# Minibinder design against a Myxococcales acyl-CoA thioesterase

The starting design is a 91-residue minibinder that lays its β-sheet against strands of the target, an acyl-CoA thioesterase from Myxococcales. All structures and binding outcomes here are computed, not measured.

Target sequence: MSTEHPFHIEIPVAWGDMDAFGHVNNTIYLRWFESARIAFFGAVQIPHRDVAQTEAPILARTSCTFELPLTYPDTVRVQCTIGRVGTKSFTMLYEVHSERHGRRAAQGDGVIVWYDYASACTMPLPEPLRQRLAEHEVE

Starting design: GRAMTISIESFEINGKEVLILYFDDPNPSDDDVLFYFGEIEPEGDLYYAELFAVSATDETSPEVVYQDLSPSLAEAKARIIAAARADLDAR

Predicted complex (target, then binder):
């Protein structure tokens, strides 16, 4: 799948997402990134941790730039692409698009490092995962 | 200090230079630093750099172990790498 139609989820803005300043609180955007990240992990088949699966992603960094304040009612499209894939890490790029305003309201990123809890060390990305991540890279 | 090899992934994201510094530990444990994470961004005519130690079991993870301004990106990178080595050797 190319980045022409990036992976995304849609999230309705809740009235309670707004703070005393009358707009969606900044912390909510990070929660939206988390929701999109978890859905994306499912799409690229990053398995849940359990007794047999001890390798897992660690979120090393996330950031958000706020461009357009949002209010209830609205629906946001939160999209993810892969910025680059390294040996032990990859970057996710987020965009928040407002249906109400018809434009991007925020952008962000996350750096994910691959780790194995059983051996207590970082690990190279498994090759099948690298291939699936490449399908979502920006060009 | 210890003679552990540090390997580096370095890349740019949203105008910031990011460094992830890994090291080979022949006897890793949950108490050890897993990797270091560094960020460098322009600040006026200088470059502001921070370095974080990331560990699995330390309540203070991620921990800021270095921050400073440098006159160039190349110097900021060199200082981050040196700071990671110094922090690793001190543990």
């Amino acid at each position: 799948m190319s980045t022409e139609h990036p992976f995304h989820i849609e999230i309705p803005v809740a009235w309670g997402d707004m703070d005393a300043f009358g707009h969606v609180n900044n912390t909510i955007y990070l929660r939206w990134f988390e929701s999109a990240r978890i859905a994306f992990f499912g799409a690229v088949q990053i398995p849940h941790r359990d007794v047999a699966q001890t390798e897992a992603p660690i979120l090393a960094r996330t950031s958000c730039t706020f461009e357009l304040p949002l209010t209830y009612p609205d629906t946001v499209r939160v999209q993810c692409t892969i910025g680059r894939v390294g040996t032990k890490s990859f970057t996710m790029l987020y965009e928040v698009h407002s249906e109400r305003h018809g434009r991007r309201a925020a952008q962000g990123d996350g750096v994910i490092v691959w780790y194995d809890y059983a051996s207590a060390c970082t690990m190279p990305l498994p090759e099948p995962l690298r291939q699936r991540l490449a399908e979502h890279e920006v060009e | 200090g210890r003679a552990m090899t540090i390997s580096i992934e370095s890349f740019e994201i949203n105008g910031k230079e990011v460094l992830i510094l890994y090291f080979d530990d022949p006897n890793p444990s949950d108490d050890d630093v897993l990797f270091y994470f560094g960020e460098i961004e322009p600040e006026g005519d200088l470059y502001y750099a921070e370095l974080f130690a990331v560990s699995a079991t330390d309540e203070t993870s991620p921990e800021v172990v270095y921050q400073d301004l440098s006159p160039s990106l190349a110097e900021a990178k060199a200082r981050i790498i040196a700071a990671a080595r110094a922090d690793l050797d001190a543990r």

From the binder's first strand, E9 hydrogen-bonds to the target's T87–S89 turn, while F11 and I13 pack around target T91. The second strand sets I20 against target V113 and Y22 against target K88 and T122. On the third, L34, F35 and F37 cover a largely nonpolar patch including target A60, V111, V113 and Y115, and E39 forms a salt bridge with target R61.

Mutations always refer to the binder. Each variant is made from, and compared with, the best design so far, called the working design.

## 1. E9K/F37L

Binder E9 hydrogen-bonds to target S89 and the backbone of T87 and K88, and binder F37 packs against target A60, R61 and V111. Predicted affinity is far lower, and no reliable binding mode emerges. Lysine cannot accept hydrogen bonds as a carboxylate does, and leucine covers less surface than phenylalanine. Either could be responsible.

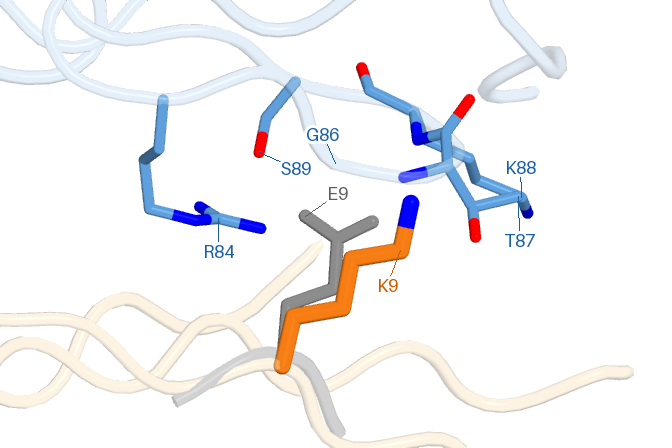
E9K laid onto the earlier pose near target R84 and G86–S89, with the old side chain gray, the new one orange and target residues blue. The close-ups each come from a single predicted structure, whose polar contacts are dashed; the text counts only contacts that most of the models share.

## 2. F11L/E39Y

Binder F11 rests on target R84, T91 and V111, while binder E39 pairs with target R61. The modelled interface deteriorates sharply, leaving the binder's placement uncertain. An aromatic ring and a charge pair are removed together, so their contributions cannot be separated.

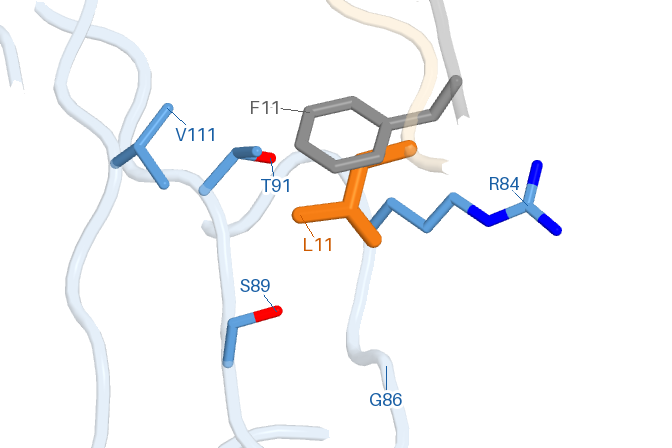
F11L with target R84, G86, S89, T91 and V111.

## 3. I13V

Binder I13 lies against target T91, L93 and D109. Shortening it is predicted to be tolerated, without a gain, and I13 stays. Valine still meets T91 and D109 but no longer reaches L93, which suggests that this contact adds little.

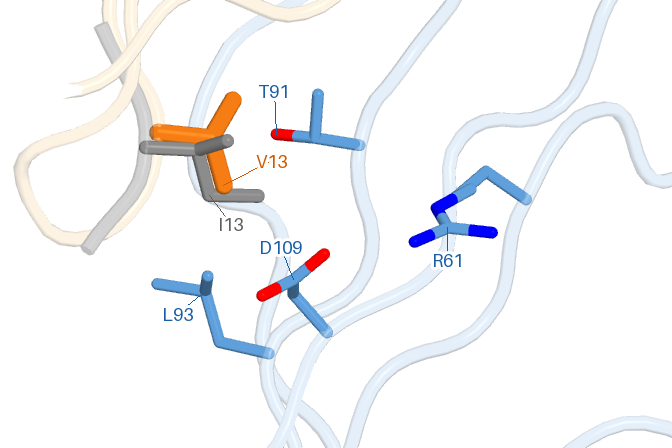
I13V with target R61, T91, L93 and D109.

## 4. Y22L/F35W/F37L

All three binder rings touch the target: Y22 at K88 and T122, F35 at A60, V113 and T122, and F37 at A60, R61 and V111. Predicted affinity decreases steeply, and the complex has no dependable arrangement. The leucines may leave gaps, or tryptophan may crowd the space that phenylalanine fills.

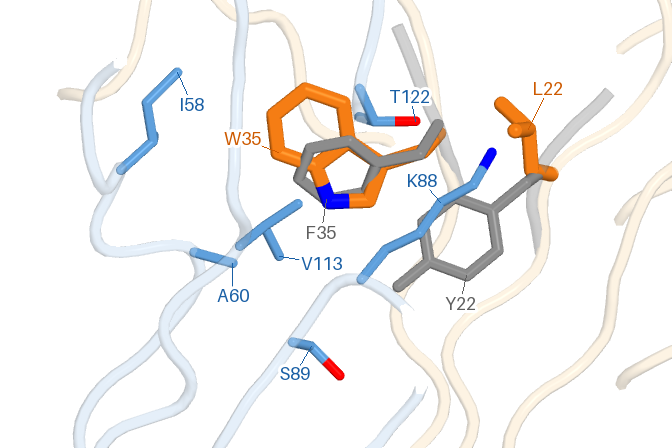
F35W and Y22L with target I58, A60, K88, S89, V113 and T122.

## 5. L69R

Binder L69, on the fifth strand, has no lasting contact with the target. Predicted affinity is essentially unchanged, and the mutation is not kept. Arginine also stays clear of the target. Binder E9 picks up further contacts along the target's T87–S89 turn, with no evident benefit.

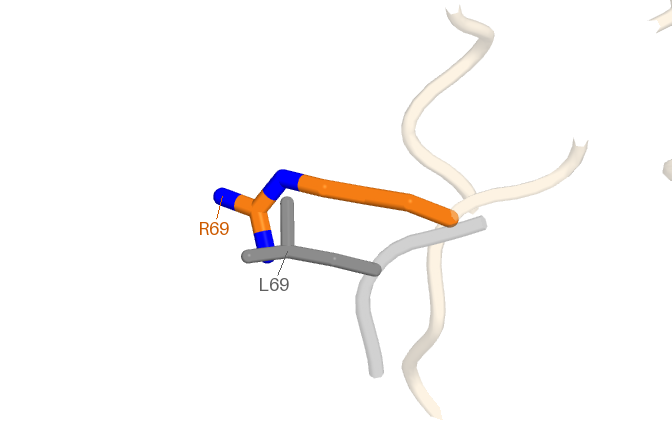
L69R, with no target residue near enough to draw.

## 6. E9L/I20N

Binder E9 hydrogen-bonds to the target's T87–S89 turn, and binder I20 packs against target V113. The pair is predicted to be severely damaging, and no convincing pose remains. Both mutations plausibly mismatch their surroundings: leucine offers the turn no side-chain hydrogen bonds, and asparagine puts a polar amide against a nonpolar surface.

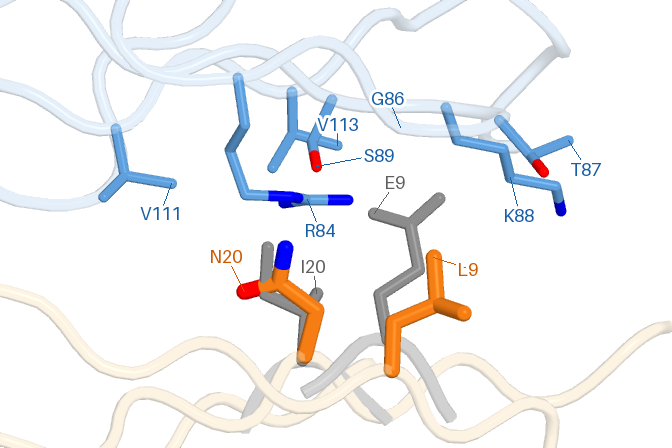
E9L and I20N laid onto the earlier pose, with target R84, G86–S89, V111 and V113.

## 7. N14F

Binder N14 sits in the loop after the first strand and hydrogen-bonds to target D109. With this mutation alone, predicted affinity is much lower and the binder finds no well-defined position. Phenylalanine cannot supply that hydrogen bond. It may also disturb the loop, since asparagine adopts turn conformations that bulky residues disfavor.

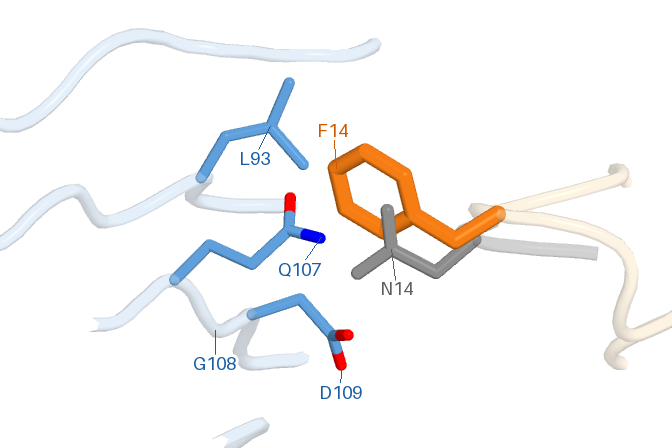
N14F laid onto the earlier pose, with target L93, Q107, G108 and D109.

## 8. S7D/E41I

Neither binder S7, on the first strand, nor E41, on the third, touches the target consistently. Predicted affinity increases, and this variant becomes the working design. The new side chains make no steady contact either. Elsewhere, binder F52 now packs against target R61, and binder K16 no longer sits close to that like charge. The benefit seems indirect and cannot be assigned to one mutation.

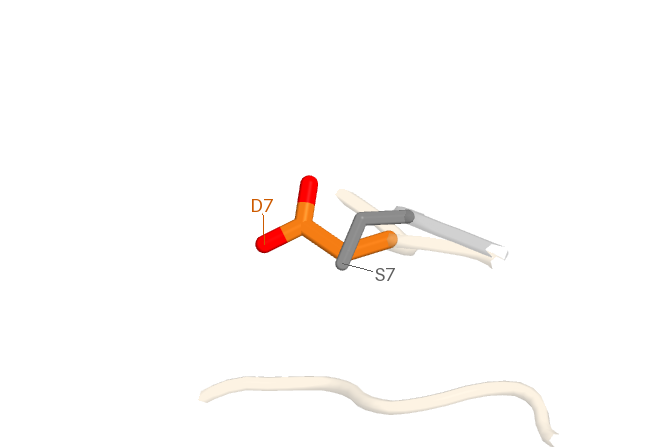
S7D, with no target residue near enough to draw.

## 9. K16R

In the working design, binder K16 on the second strand forms a salt bridge with target D109. The modelled interface improves, and K16R is carried forward. Arginine keeps the salt bridge and adds a hydrogen bond to target S63. Its broad guanidinium group probably spans both partners more easily than lysine's single amino group.

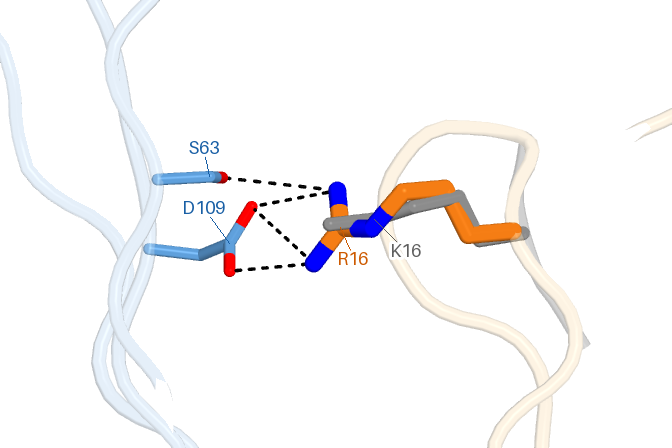
K16R with target S63 and D109.

## 10. D25N

Binder D25 occupies a loop and makes no steady target contact. Removing its charge leaves predicted affinity about level, so D25 is retained. Asparagine likewise finds no partner, consistent with a position outside the interface.

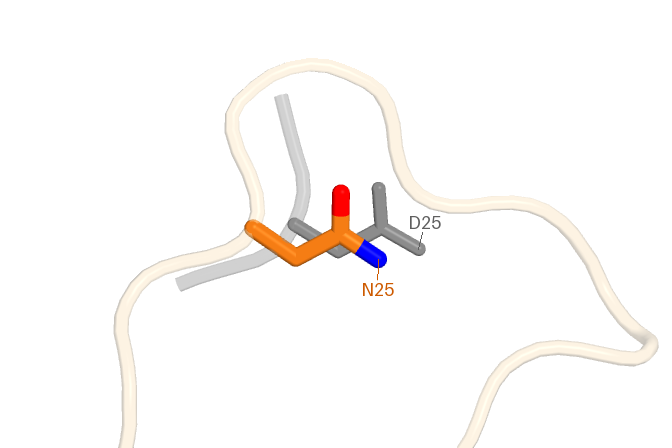
D25N, with no target residue near enough to draw.

## 11. E9K/F11Y/I20V

Binder E9 now forms a salt bridge with target R84 as well as hydrogen bonds to the T87–S89 turn. Binder F11 packs against target R84, T91 and V111, and binder I20 against target V113. Predicted affinity drops a long way, with no trustworthy pose. Placing lysine near target R84 and K88 is a likely cause, and it echoes variant 1. The added hydroxyl at binder position 11 and the shorter side chain at 20 could also contribute.

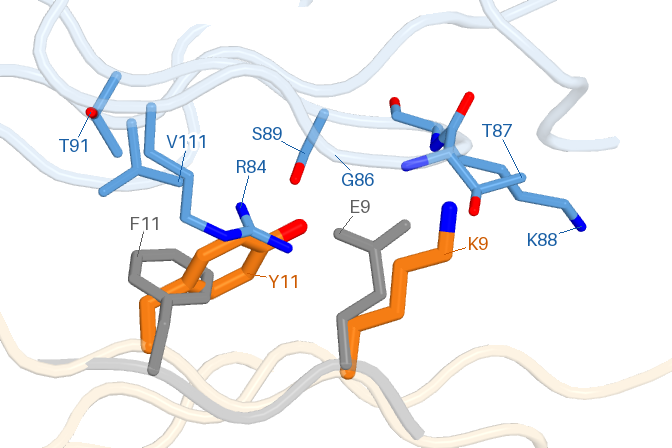
E9K and F11Y laid onto the earlier pose, with target R84, G86–S89, T91 and V111.

## 12. I13V/F37L/S61L

Binder I13 contacts target T91, L93 and D109, and binder F37 contacts target A60, R61 and V111. The binder's loop residue S61 has no regular partner. Predicted affinity is lower, and the variant is set aside.

Binder V13 retains only target D109, L37 loses target V111, and L61 makes no steady contact. Since I13V was tolerated alone on the starting design, thinner packing at position 37 is a reasonable suspect, though unproven.

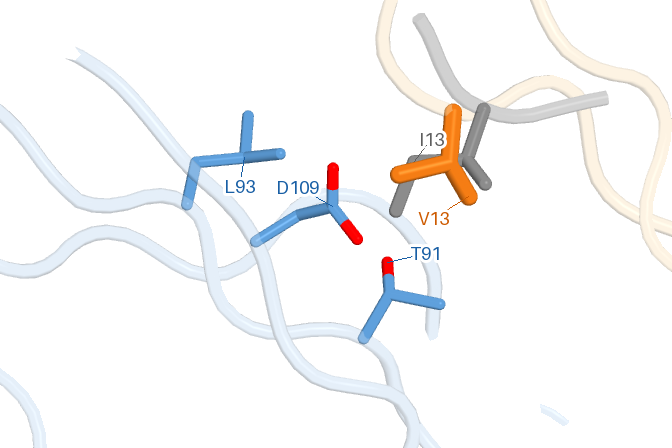
I13V with target T91, L93 and D109.

## 13. S61L/V64L/K77T

Binder S61 in a loop, V64 on the fifth strand and K77 in the helix all lack steady target contacts. The combination is predicted to be strongly advantageous and becomes the working design.

Binder L61 just grazes target L59, while L64 and T77 stay out of contact. The binder shifts on the target, and its D7 forms a salt bridge with target K88. Binder E9 gains packing on target G86 and a hydrogen bond to T87, giving up its bonds to R84, S89 and the K88 backbone. The new side chains' own contacts do not explain so large a gain. The altered seating may, but no single mutation can be credited.

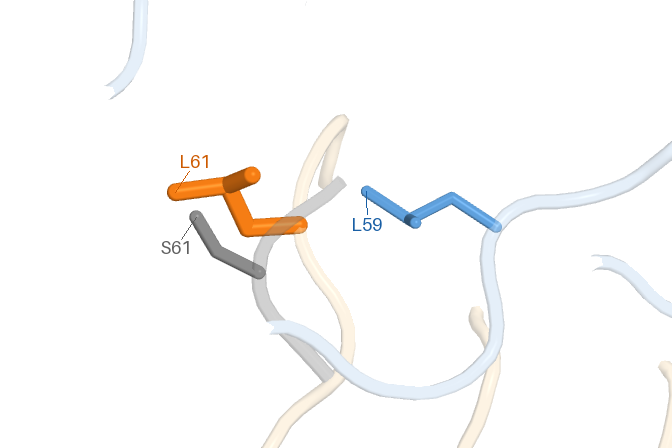
S61L with target L59, the old binder laid onto the new pose.

## 14. Y48R

Binder Y48, on the fourth strand, does not engage the target. The mutation is predicted to be roughly neutral and is not adopted. Arginine makes no steady contact either. Binder L34 gains packing against target I58 while binder E39 loses a salt bridge to target R84, changes that may offset each other.

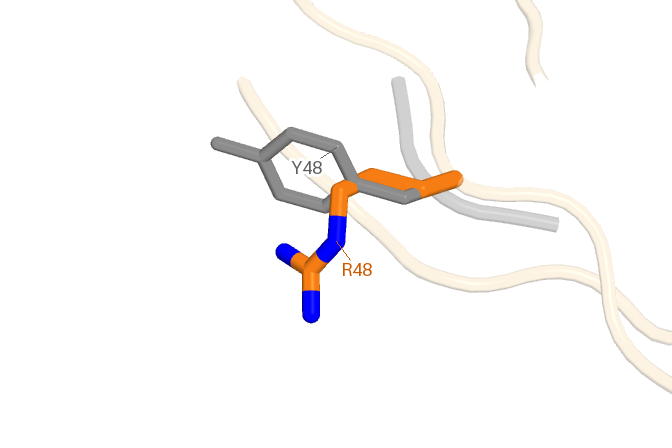
Y48R, with no target residue near enough to draw.

## 15. F37H/A56R/T77K

In the shifted pose, binder F37 covers target A60, R61, V111 and V113. Binder A56, in a loop, and T77 have no steady partners. The modelled interface deteriorates greatly.

Binder H37 keeps only target R61, although binder R56 makes new hydrogen bonds with target Y115 and A120. The pose moves again, breaking the salt bridge from binder D7 to target K88 and the hydrogen bond from binder Y22 to target S89. A smaller, polar ring probably suits the valine patch poorly, but the other two mutations may share the blame.

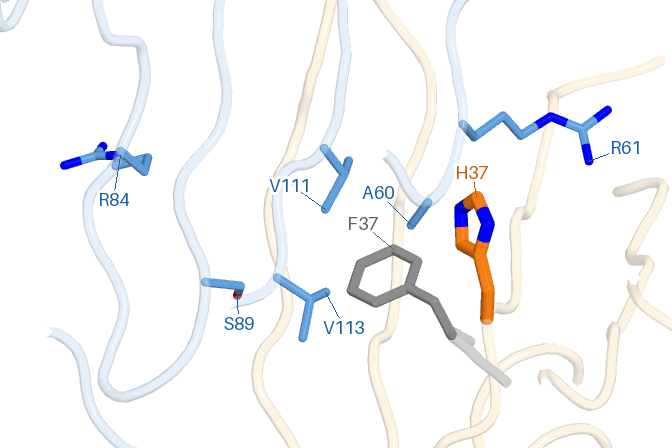
F37H with target A60, R61, R84, S89, V111 and V113.

## 16. L34F/F37I/L61V

Binder L34 packs against target Y115 and Y117, binder F37 spans target A60, R61, V111 and V113, and binder L61 brushes target L59. Predicted affinity is far below that of the working design.

Binder F34 trades target Y117 for A120, I37 misses target V113, and V61 loses touch with the target. The binder shifts, and its Y22 parts from target S89. As with leucine, an aliphatic side chain at position 37 seems to cover too little, although the mutation is not isolated here.

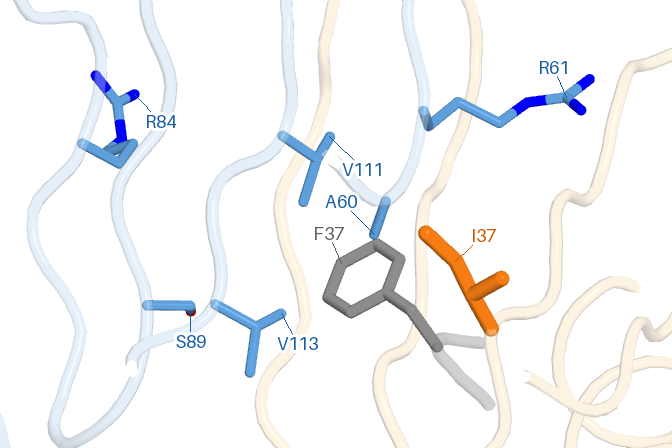
F37I with target A60, R61, R84, S89, V111 and V113.

## 17. F11R

Binder F11 now packs against target R84. On its own, this mutation is predicted to be highly damaging. Arginine only skims target R84, G86, S89 and T91, and binder F37 loses its packing against target R61. A flexible positive side chain probably cannot replace a flat ring lying on another arginine, and the like charges may repel.

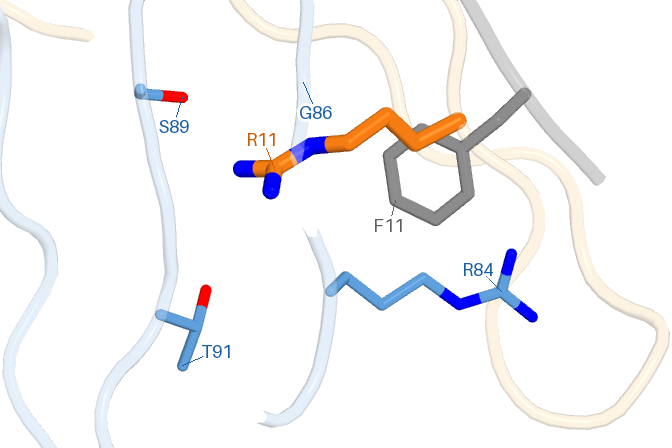
F11R with target R84, G86, S89 and T91.

## The resulting design

The best design is variant 13, which carries S7D/K16R/E41I/S61L/V64L/K77T. Its predicted affinity is far higher than the starting design's, and its interface is modelled with confidence.

Final design: GRAMTIDIESFEINGREVLILYFDDPNPSDDDVLFYFGEIIPEGDLYYAELFAVSATDETLPELVYQDLSPSLAEATARIIAAARADLDAR

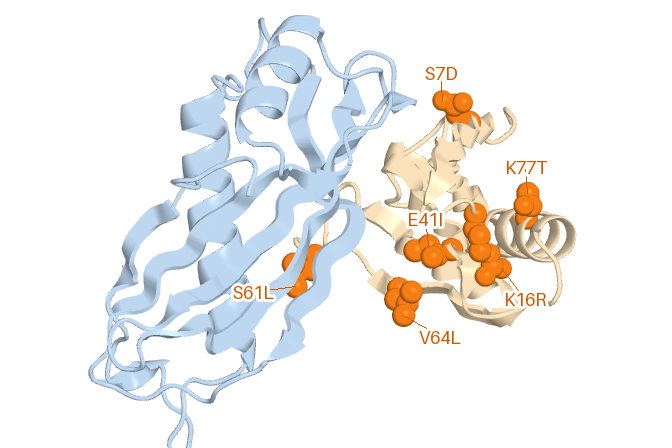
The final complex, with the target pale blue, the binder pale orange and side chains that differ from the start as orange spheres.

## What this target wants from a binder

The predictions favor a nonpolar core on the binder's sheet. Binder F35 and F37 cover the patch around target A60 and V113, flanked by L34 on target Y115 and Y117, and by V54 and P62 on target A60. Binder F11 and I20 lie against target R84, and F52 against target R61. Phenylalanine looks best at binder positions 11 and 37: every variant replacing either has lower predicted affinity, though only F11R was tested alone.

Around the core, the predictions favor acidic and hydrogen-bonding side chains. Binder D7 pairs with target K88, E39 with target R61 and R84, and E50 with target R61. Binder E9, Y22 and D24 hydrogen-bond to target T87, S89 and T122, respectively. In the earlier pose, arginine at binder position 16 is preferred over lysine beside target D109 and S63.

The predictions argue against positive charge near target R84 and K88, loss of the carboxylate at binder position 9, smaller or polar residues at 37, and phenylalanine in place of the loop asparagine at 14. Positions outside the interface still deserve attention, since the largest predicted gain comes from mutations that hardly touch the target and accompanies a change in how the binder sits.